Q: The target is isochorismatase from Streptomyces.

Target sequence: METYSEREVPPGADPLTRQLLRQMVAGCLRLEPAELPGDDEDLVDHGLDSISTMRLISAWHRRGIEVGFPELMARPTLGHWWQLISQERSPRTP

Starting minibinder: HLFSKEVALLVLLFLRYLRKKFPDAEELEEITMEEDGNKKTITVKFNGKTYILIITDDEDEVFEEEIDADGTMIFFINRKLFEEMVDFASQ

The predicted pose of the binder on its target:
């Protein structure tokens, strides 16, 4: 039996860097990272679907990053997604 | 088979996903929906495969997927994520 918490987000998981974001999206699109579209290109046009988007949201939620489906789909691009994730890493306390 | 507006919108998004994955498949074979209290279970049969969507109230697992012994894909979507997807689809 495997230890709990290691199937998807192992203990000491790497922070969500821009490179890790690109790797996750490449996996969703079944592309190599070098084949990813540019930062302003629509990921839906390149094969992104709602299931893959939910997988990403779940993986980010496990890392403490709260970005919702409407924000991601408003501009489904690598550049916009990195901006959203970067804002979440520097939260403002009310 | 009367579906709530919210469930119908989720099903439409899911069907769009399936049609992109199987562009030569023309047939939705069956959709059934069951509501048992606050649990919603949607069964979609498409292109010879069965998919089950379950809406949960789990705040720790916003999305989870499994394959059962029969090869049926099961997706667990928490209510917050479900409501976000419905809101997006209604725009």
């Amino acid at each position: 039996m495997e230890t709990y918490s290691e199937r998807e987000v192992p203990p000491g998981a790497d922070p969500l860097t821009r490179q890790l974001l690109r790797q996750m999206v490449a996996g969703c699109l079944r592309l190599e990272p070098a084949e990813l579209p540019g930062d302003d290109e629509d990921l839906v046009d390149h094969g992104l679907d709602s299931i893959s988007t939910m997988r990403l949201i779940s993986a980010w939620h496990r890392r403490g990053i709260e970005v919702g489906f409407p924000e991601l789909m408003a501009r489904p691009t690598l550049g916009h997604w990195w901006q959203l994730i970067s804002q979440e890493r520097s939260p403002r306390t009310p | 088979h009367l579906f709530s507006k919210e469930v119908a919108l989720l099903v439409l998004l899911f069907l769009r996903y399936l049609r992109k994955k199987f562009p030569d498949a023309e047939e939705l074979e069956e959709i059934t929906m069951e509501e048992d209290g606050n649990k919603k279970t949607i069964t979609v049969k498409f292109n010879g495969k069965t998919y089950i969507l379950i809406i949960t109230d789990d705040e720790d697992e916003v999305f989870e997927e499994e394959i059962d012994a029969d090869g049926t894909m099961i997706f667990f979507i928490n209510r917050k994520l479900f409501e976000e997807m419905v809101d997006f689809a209604s725009q």

All structures and binding outcomes here are computed predictions, not measurements.

What happens to the binder with aspartate in place of Glu59, asparagine in place of Glu61, serine in place of Ile77 and isoleucine in place of Glu84?

A: This mutant is strongly disfavored by the calculation and has no reliable pose. In the parent, Glu61 pairs with target Arg62, Ile77 rests on target Met54, and Glu84 hydrogen-bonds to the target's Phe69 backbone. Losing any of these could matter.

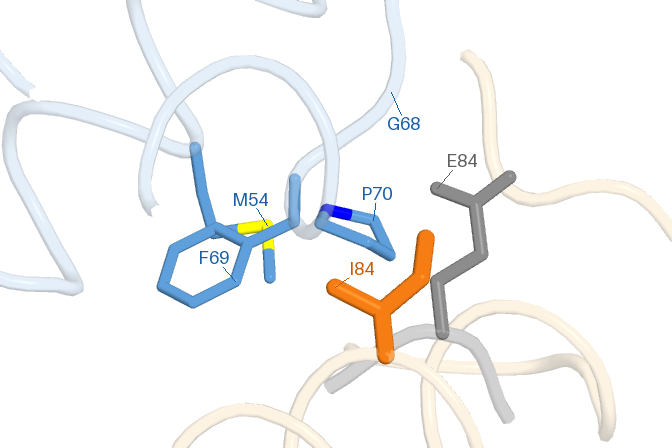
Isoleucine (orange) in place of Glu84 (gray), with target Met54, Phe69 and Pro70 in blue. The close-ups each come from a single predicted structure, whose polar contacts are dashed; only those that persist from model to model count as bonds in the text.

Q: What about arginine in place of Lys21, leucine in place of Lys40, aspartate in place of Thr50 and tyrosine in place of Glu61?

A: Predicted binding is far weaker, and the placement is uncertain. Tyrosine cannot keep Glu61's salt bridge to target Arg62, though the substitutions away from the interface, at 40 and 50, might also contribute.

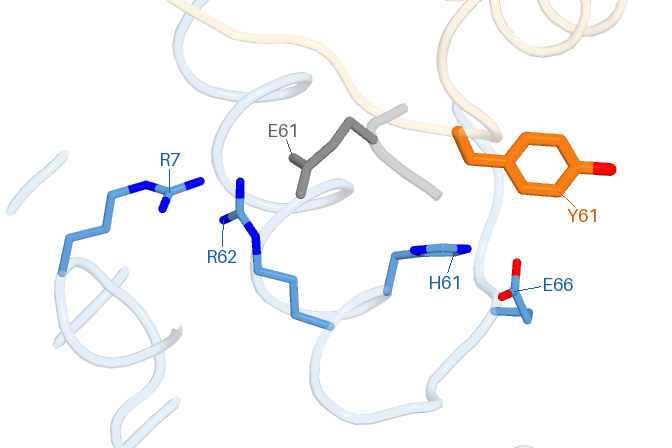
Tyrosine in place of Glu61, overlaid on the parent's pose, with target His61 and Arg62.

Q: And valine in place of Phe63?

A: It is predicted to impair binding. This loop position keeps its backbone hydrogen bond to target Ser58 and its contact with Met54, but trades packing on Arg55 for Ser58, apparently a poor exchange in this parent.

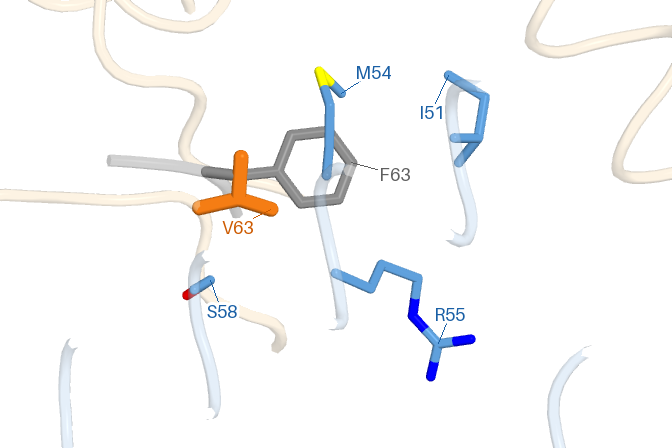
Valine in place of Phe63, with target Met54, Arg55 and Ser58.

Q: Suppose that substitution comes with isoleucine in place of Phe14, proline in place of Val62 and lysine in place of Arg79?

A: The calculation strongly disfavors it and settles on no pose. Removing the rings that cover target Ile51, Met54 and Arg55 is one possible cause.

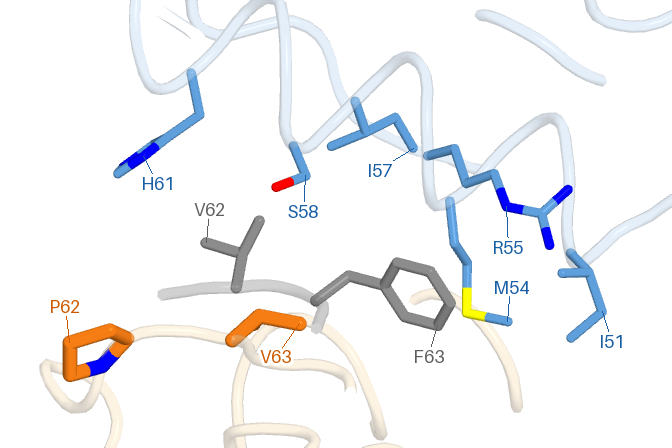
Valine in place of Phe63 and proline in place of Val62, overlaid on the parent's pose, with target Met54, Ser58 and His61.

Q: What does arginine in place of Lys21 do alone?

A: Predicted binding is about the same, so the parent stays. This first-helix position still holds a positive charge near target Arg30, and now near Arg55 too.

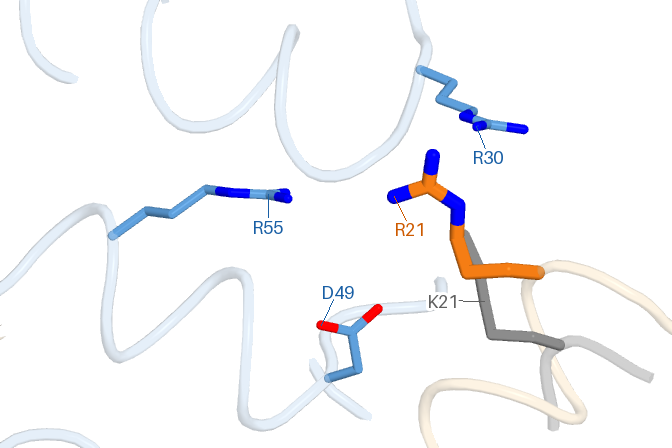
Arginine in place of Lys21, with target Arg30 and Arg55.

Q: How about isoleucine in place of Phe14 and Glu65, with methionine in place of Phe63 and Phe75?

A: Together they are predicted to be very harmful. No dependable pose emerges, perhaps because the Glu65 salt bridge to target Arg55 goes, along with aromatic packing on target Ile51 and Met54.

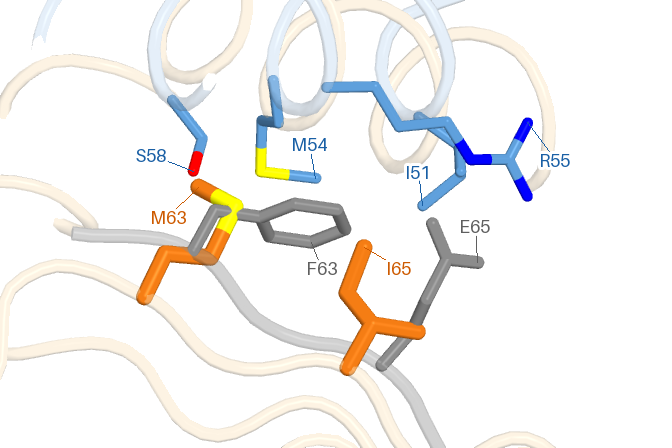
Methionine in place of Phe63 and isoleucine in place of Glu65, overlaid on the parent's pose, with target Met54 and Arg55.

Q: And methionine in place of Tyr17, leucine in place of Glu61, and tyrosine in place of Glu59 and Glu84?

A: This mutant is predicted to bind far more weakly, with no clear placement. It alters residues that meet target Asp49, Ile51, Arg62 and Pro70, so no single cause stands out.

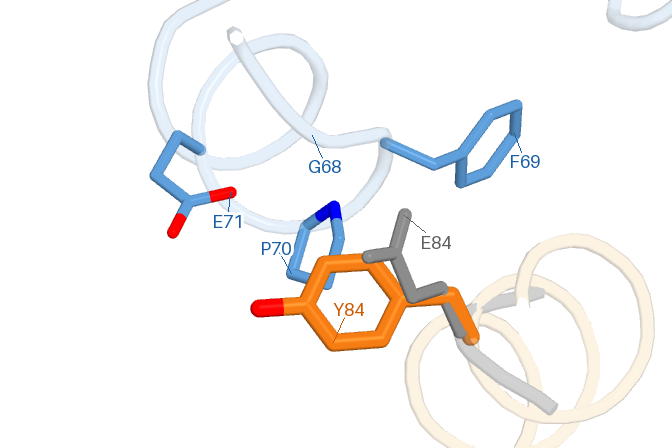
Tyrosine in place of Glu84, overlaid on the parent's pose, with target Phe69 and Pro70.

Q: What about glutamine in place of Asp60?

A: It is predicted to be harmless, but is not carried forward. A glancing loop contact with target His61 becomes a backbone hydrogen bond, without evident benefit.

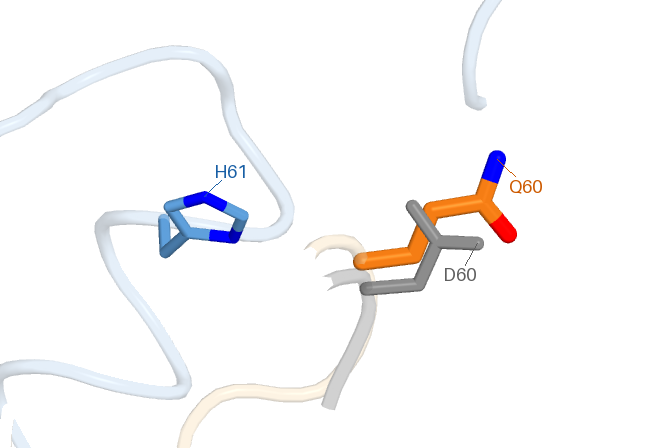
Glutamine in place of Asp60, with target His61.

Q: What comes of asparagine in place of Lys20, glutamate in place of Lys21, proline in place of Val62 and tyrosine in place of Phe88?

A: This mutant is predicted to bind more tightly and becomes the parent. Glu21 turns a like-charge encounter with target Arg30 into a salt bridge, and Asn20 hydrogen-bonds to the target's Gly47 backbone. Pro62 keeps packing on target His61 but not Ser58, while Tyr88 still covers target Phe69 and Met73. The charge reversal plausibly helps, but is not isolated here.

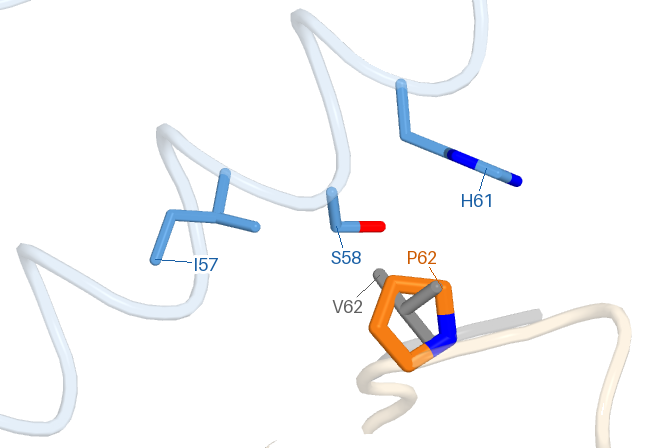
Proline in place of Val62, with target Ser58 and His61.

Q: On this parent, what about isoleucine in place of Arg16, phenylalanine in place of Tyr17, aspartate in place of Phe63 and leucine in place of Ile77?

A: The set is predicted to impair binding severely, leaving the pose unresolved. Aspartate would bring a charge beside the target's hydrophobic Met54, which may be part of the cost.

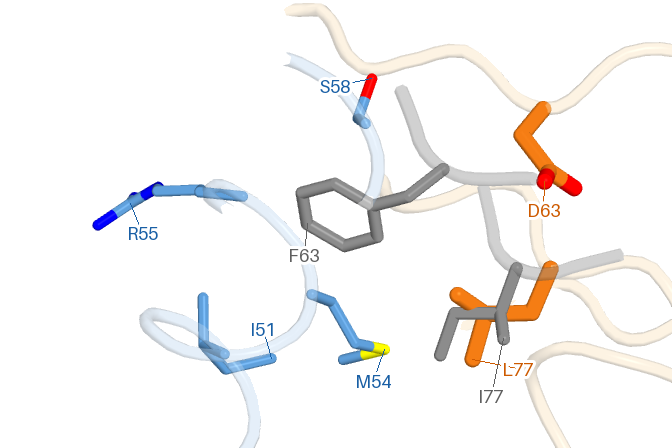
Aspartate in place of Phe63 and leucine in place of Ile77, overlaid on the parent's pose, with target Met54 and Arg55.

Q: And glutamine in place of Glu84?

A: The calculation is indifferent, and the parent stays. This second-helix residue keeps its hydrogen bond to the target's Phe69 backbone and its packing on Pro70, and adds packing on Phe69. The charge seems dispensable.

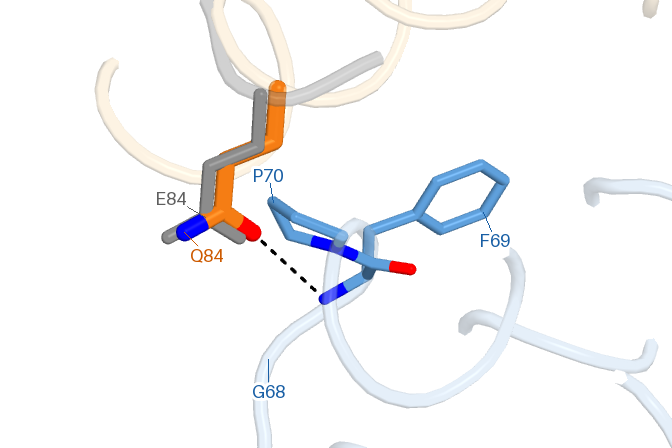
Glutamine in place of Glu84, with target Phe69 and Pro70.

Q: How do arginine in place of Leu13, tyrosine in place of Glu65, valine in place of Ile77 and isoleucine in place of Leu81 fare?

A: They are heavily disfavored by the calculation, with no trustworthy pose. Tyrosine removes the charge paired with target Arg55, and reshaping binder positions 77 and 81 may loosen the fit around target Met54.

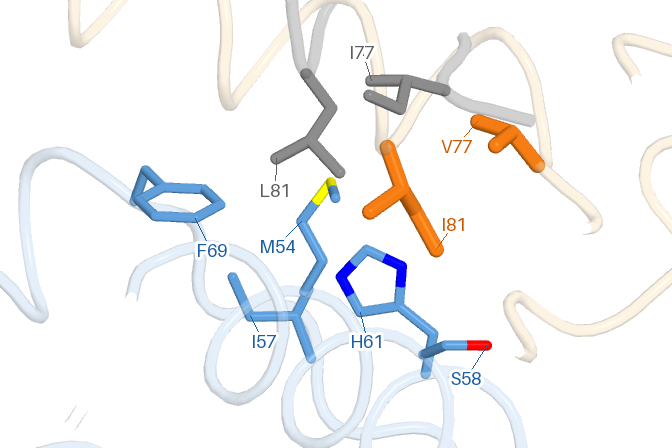
Isoleucine in place of Leu81 and valine in place of Ile77, with target Met54 and Phe69.

Q: What about methionine in place of Glu65?

A: Predicted binding is much weaker. This strand residue loses its salt bridge and only grazes target Arg55. Binder contacts with target Gly47, Ile51 and His61 also disappear, suggesting that the charge pair steadies the wider interface.

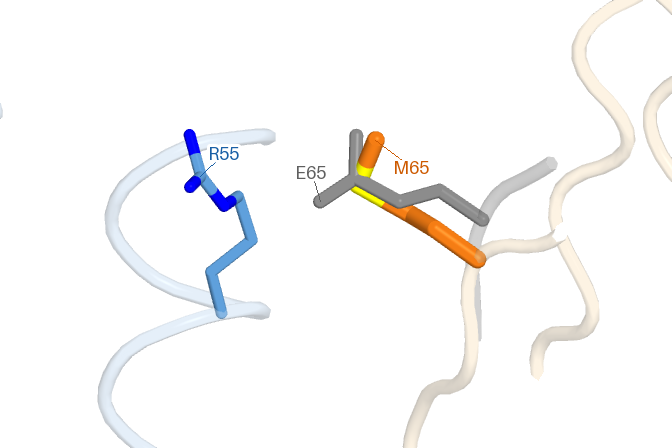
Methionine in place of Glu65, with target Arg55.

Q: And lysine back in place of Glu21?

A: The reversal is predicted to be harmful. The salt bridge to target Arg30 vanishes, as do the binder's Asn20 hydrogen bond and Phe63's packing on target Ser58. This supports a role for Glu21 in the earlier gain.

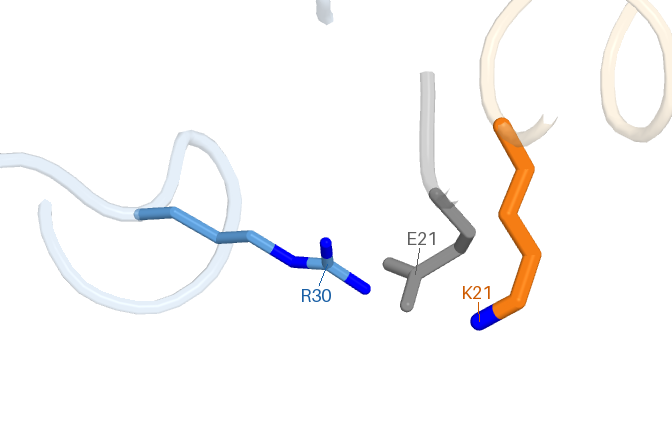
Lysine in place of Glu21, with target Arg30.

Q: What happens with valine in place of Glu21 and Glu84, phenylalanine in place of Pro62 and lysine in place of Glu65?

A: This mutant is predicted to bind far more weakly and cannot be placed reliably. Target Arg30 and Arg55 lose their acidic partners, and the new lysine may repel Arg55.

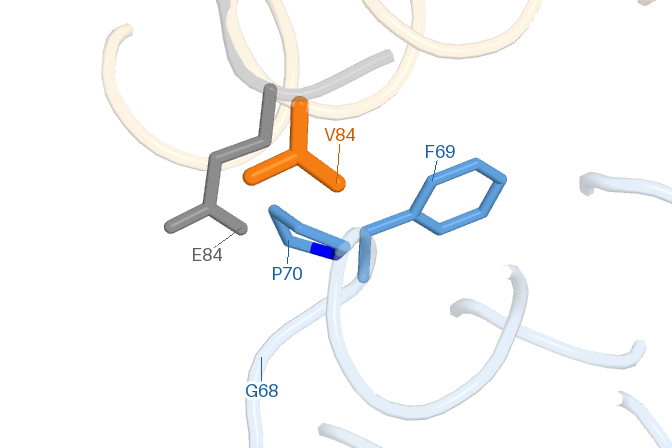
Valine in place of Glu84, overlaid on the parent's pose, with target Phe69 and Pro70.

Q: How about serine in place of Leu13, lysine in place of Tyr17, tyrosine in place of Phe75 and isoleucine in place of Met85?

A: The calculation disfavors them. Yet Ser13 gains a hydrogen bond to target Ser50, Lys17 adds a salt bridge to target Asp49, and the other two keep their packing partners. Apart from the binder's lost Asn20 hydrogen bond, the contacts offer little explanation.

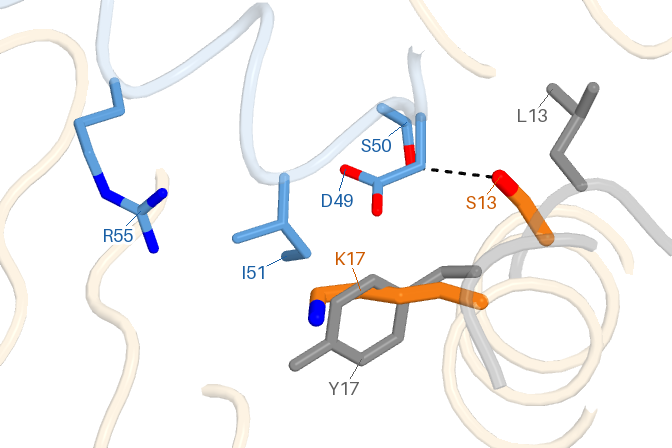
Lysine in place of Tyr17 and serine in place of Leu13, with target Asp49, Ser50 and Ile51.

Q: And valine in place of Phe63, on the current parent?

A: Here it is predicted to improve binding, and it is kept. Valine gives up the ring's packing but retains the backbone hydrogen bond to target Ser58. Binder Phe75 now lies against target Met54 and Arg55, and binder Tyr17 hydrogen-bonds to that arginine. Hydrogen bonds to target Gly47 and His61 are lost, as is binder Glu65's packing, though its salt bridge remains.

The same substitution is disfavored in the starting binder, so context matters. Neighboring Pro62 may reshape the loop, but no mutant isolates that effect.

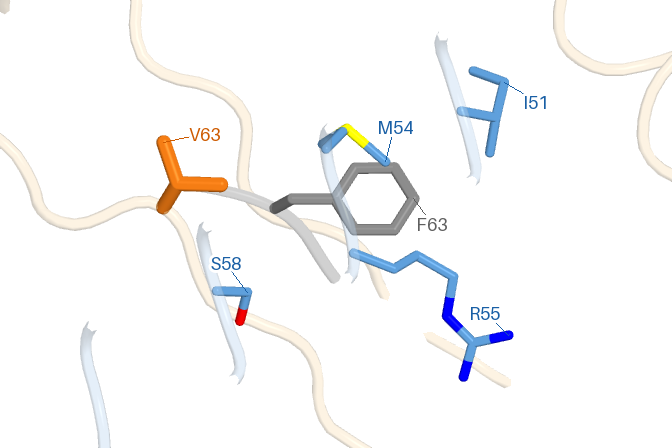
Valine in place of Phe63, with target Ile51, Met54, Arg55 and Ser58.

Q: Which design is best overall?

A: That mutant, carrying Asn20, Glu21, Pro62, Val63 and Tyr88, is predicted to bind far more tightly than the starting binder.

Final sequence: HLFSKEVALLVLLFLRYLRNEFPDAEELEEITMEEDGNKKTITVKFNGKTYILIITDDEDEPVEEEIDADGTMIFFINRKLFEEMVDYASQ

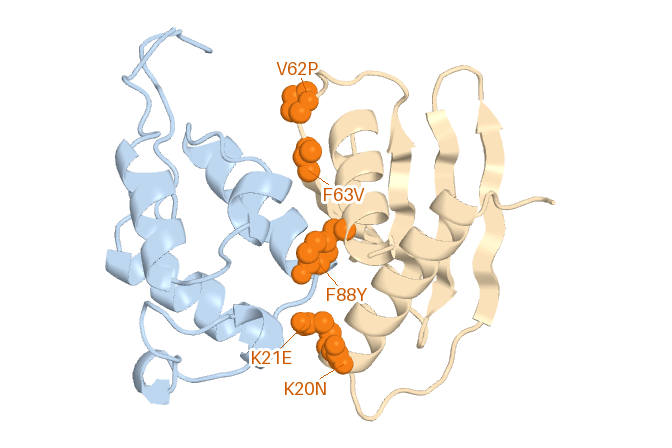
The final complex, with the target pale blue, the binder pale orange and the substituted side chains as orange spheres.

Q: What does this target want from a binder?

A: The predictions favor acidic side chains at binder positions 21 and 65, facing target Arg30 and Arg55, and single substitutions support both.

They also favor hydrophobic cover, though that evidence comes from contacts and combined substitutions. Binder Leu13, Phe14 and Tyr17 meet target Ile51; binder Phe75, Ile77, Leu81 and Met85 surround target Met54; and binder Tyr88 covers target Phe69 and Met73. Binder position 84 accepts glutamate or glutamine. In the binder's loop, Pro62 rests on target His61 and position 63 makes a backbone hydrogen bond to target Ser58, with valine preferred only alongside the other retained substitutions.

The predictions argue against removing either key acid, replacing several packing residues at once, or assuming that an added polar contact means a better interface.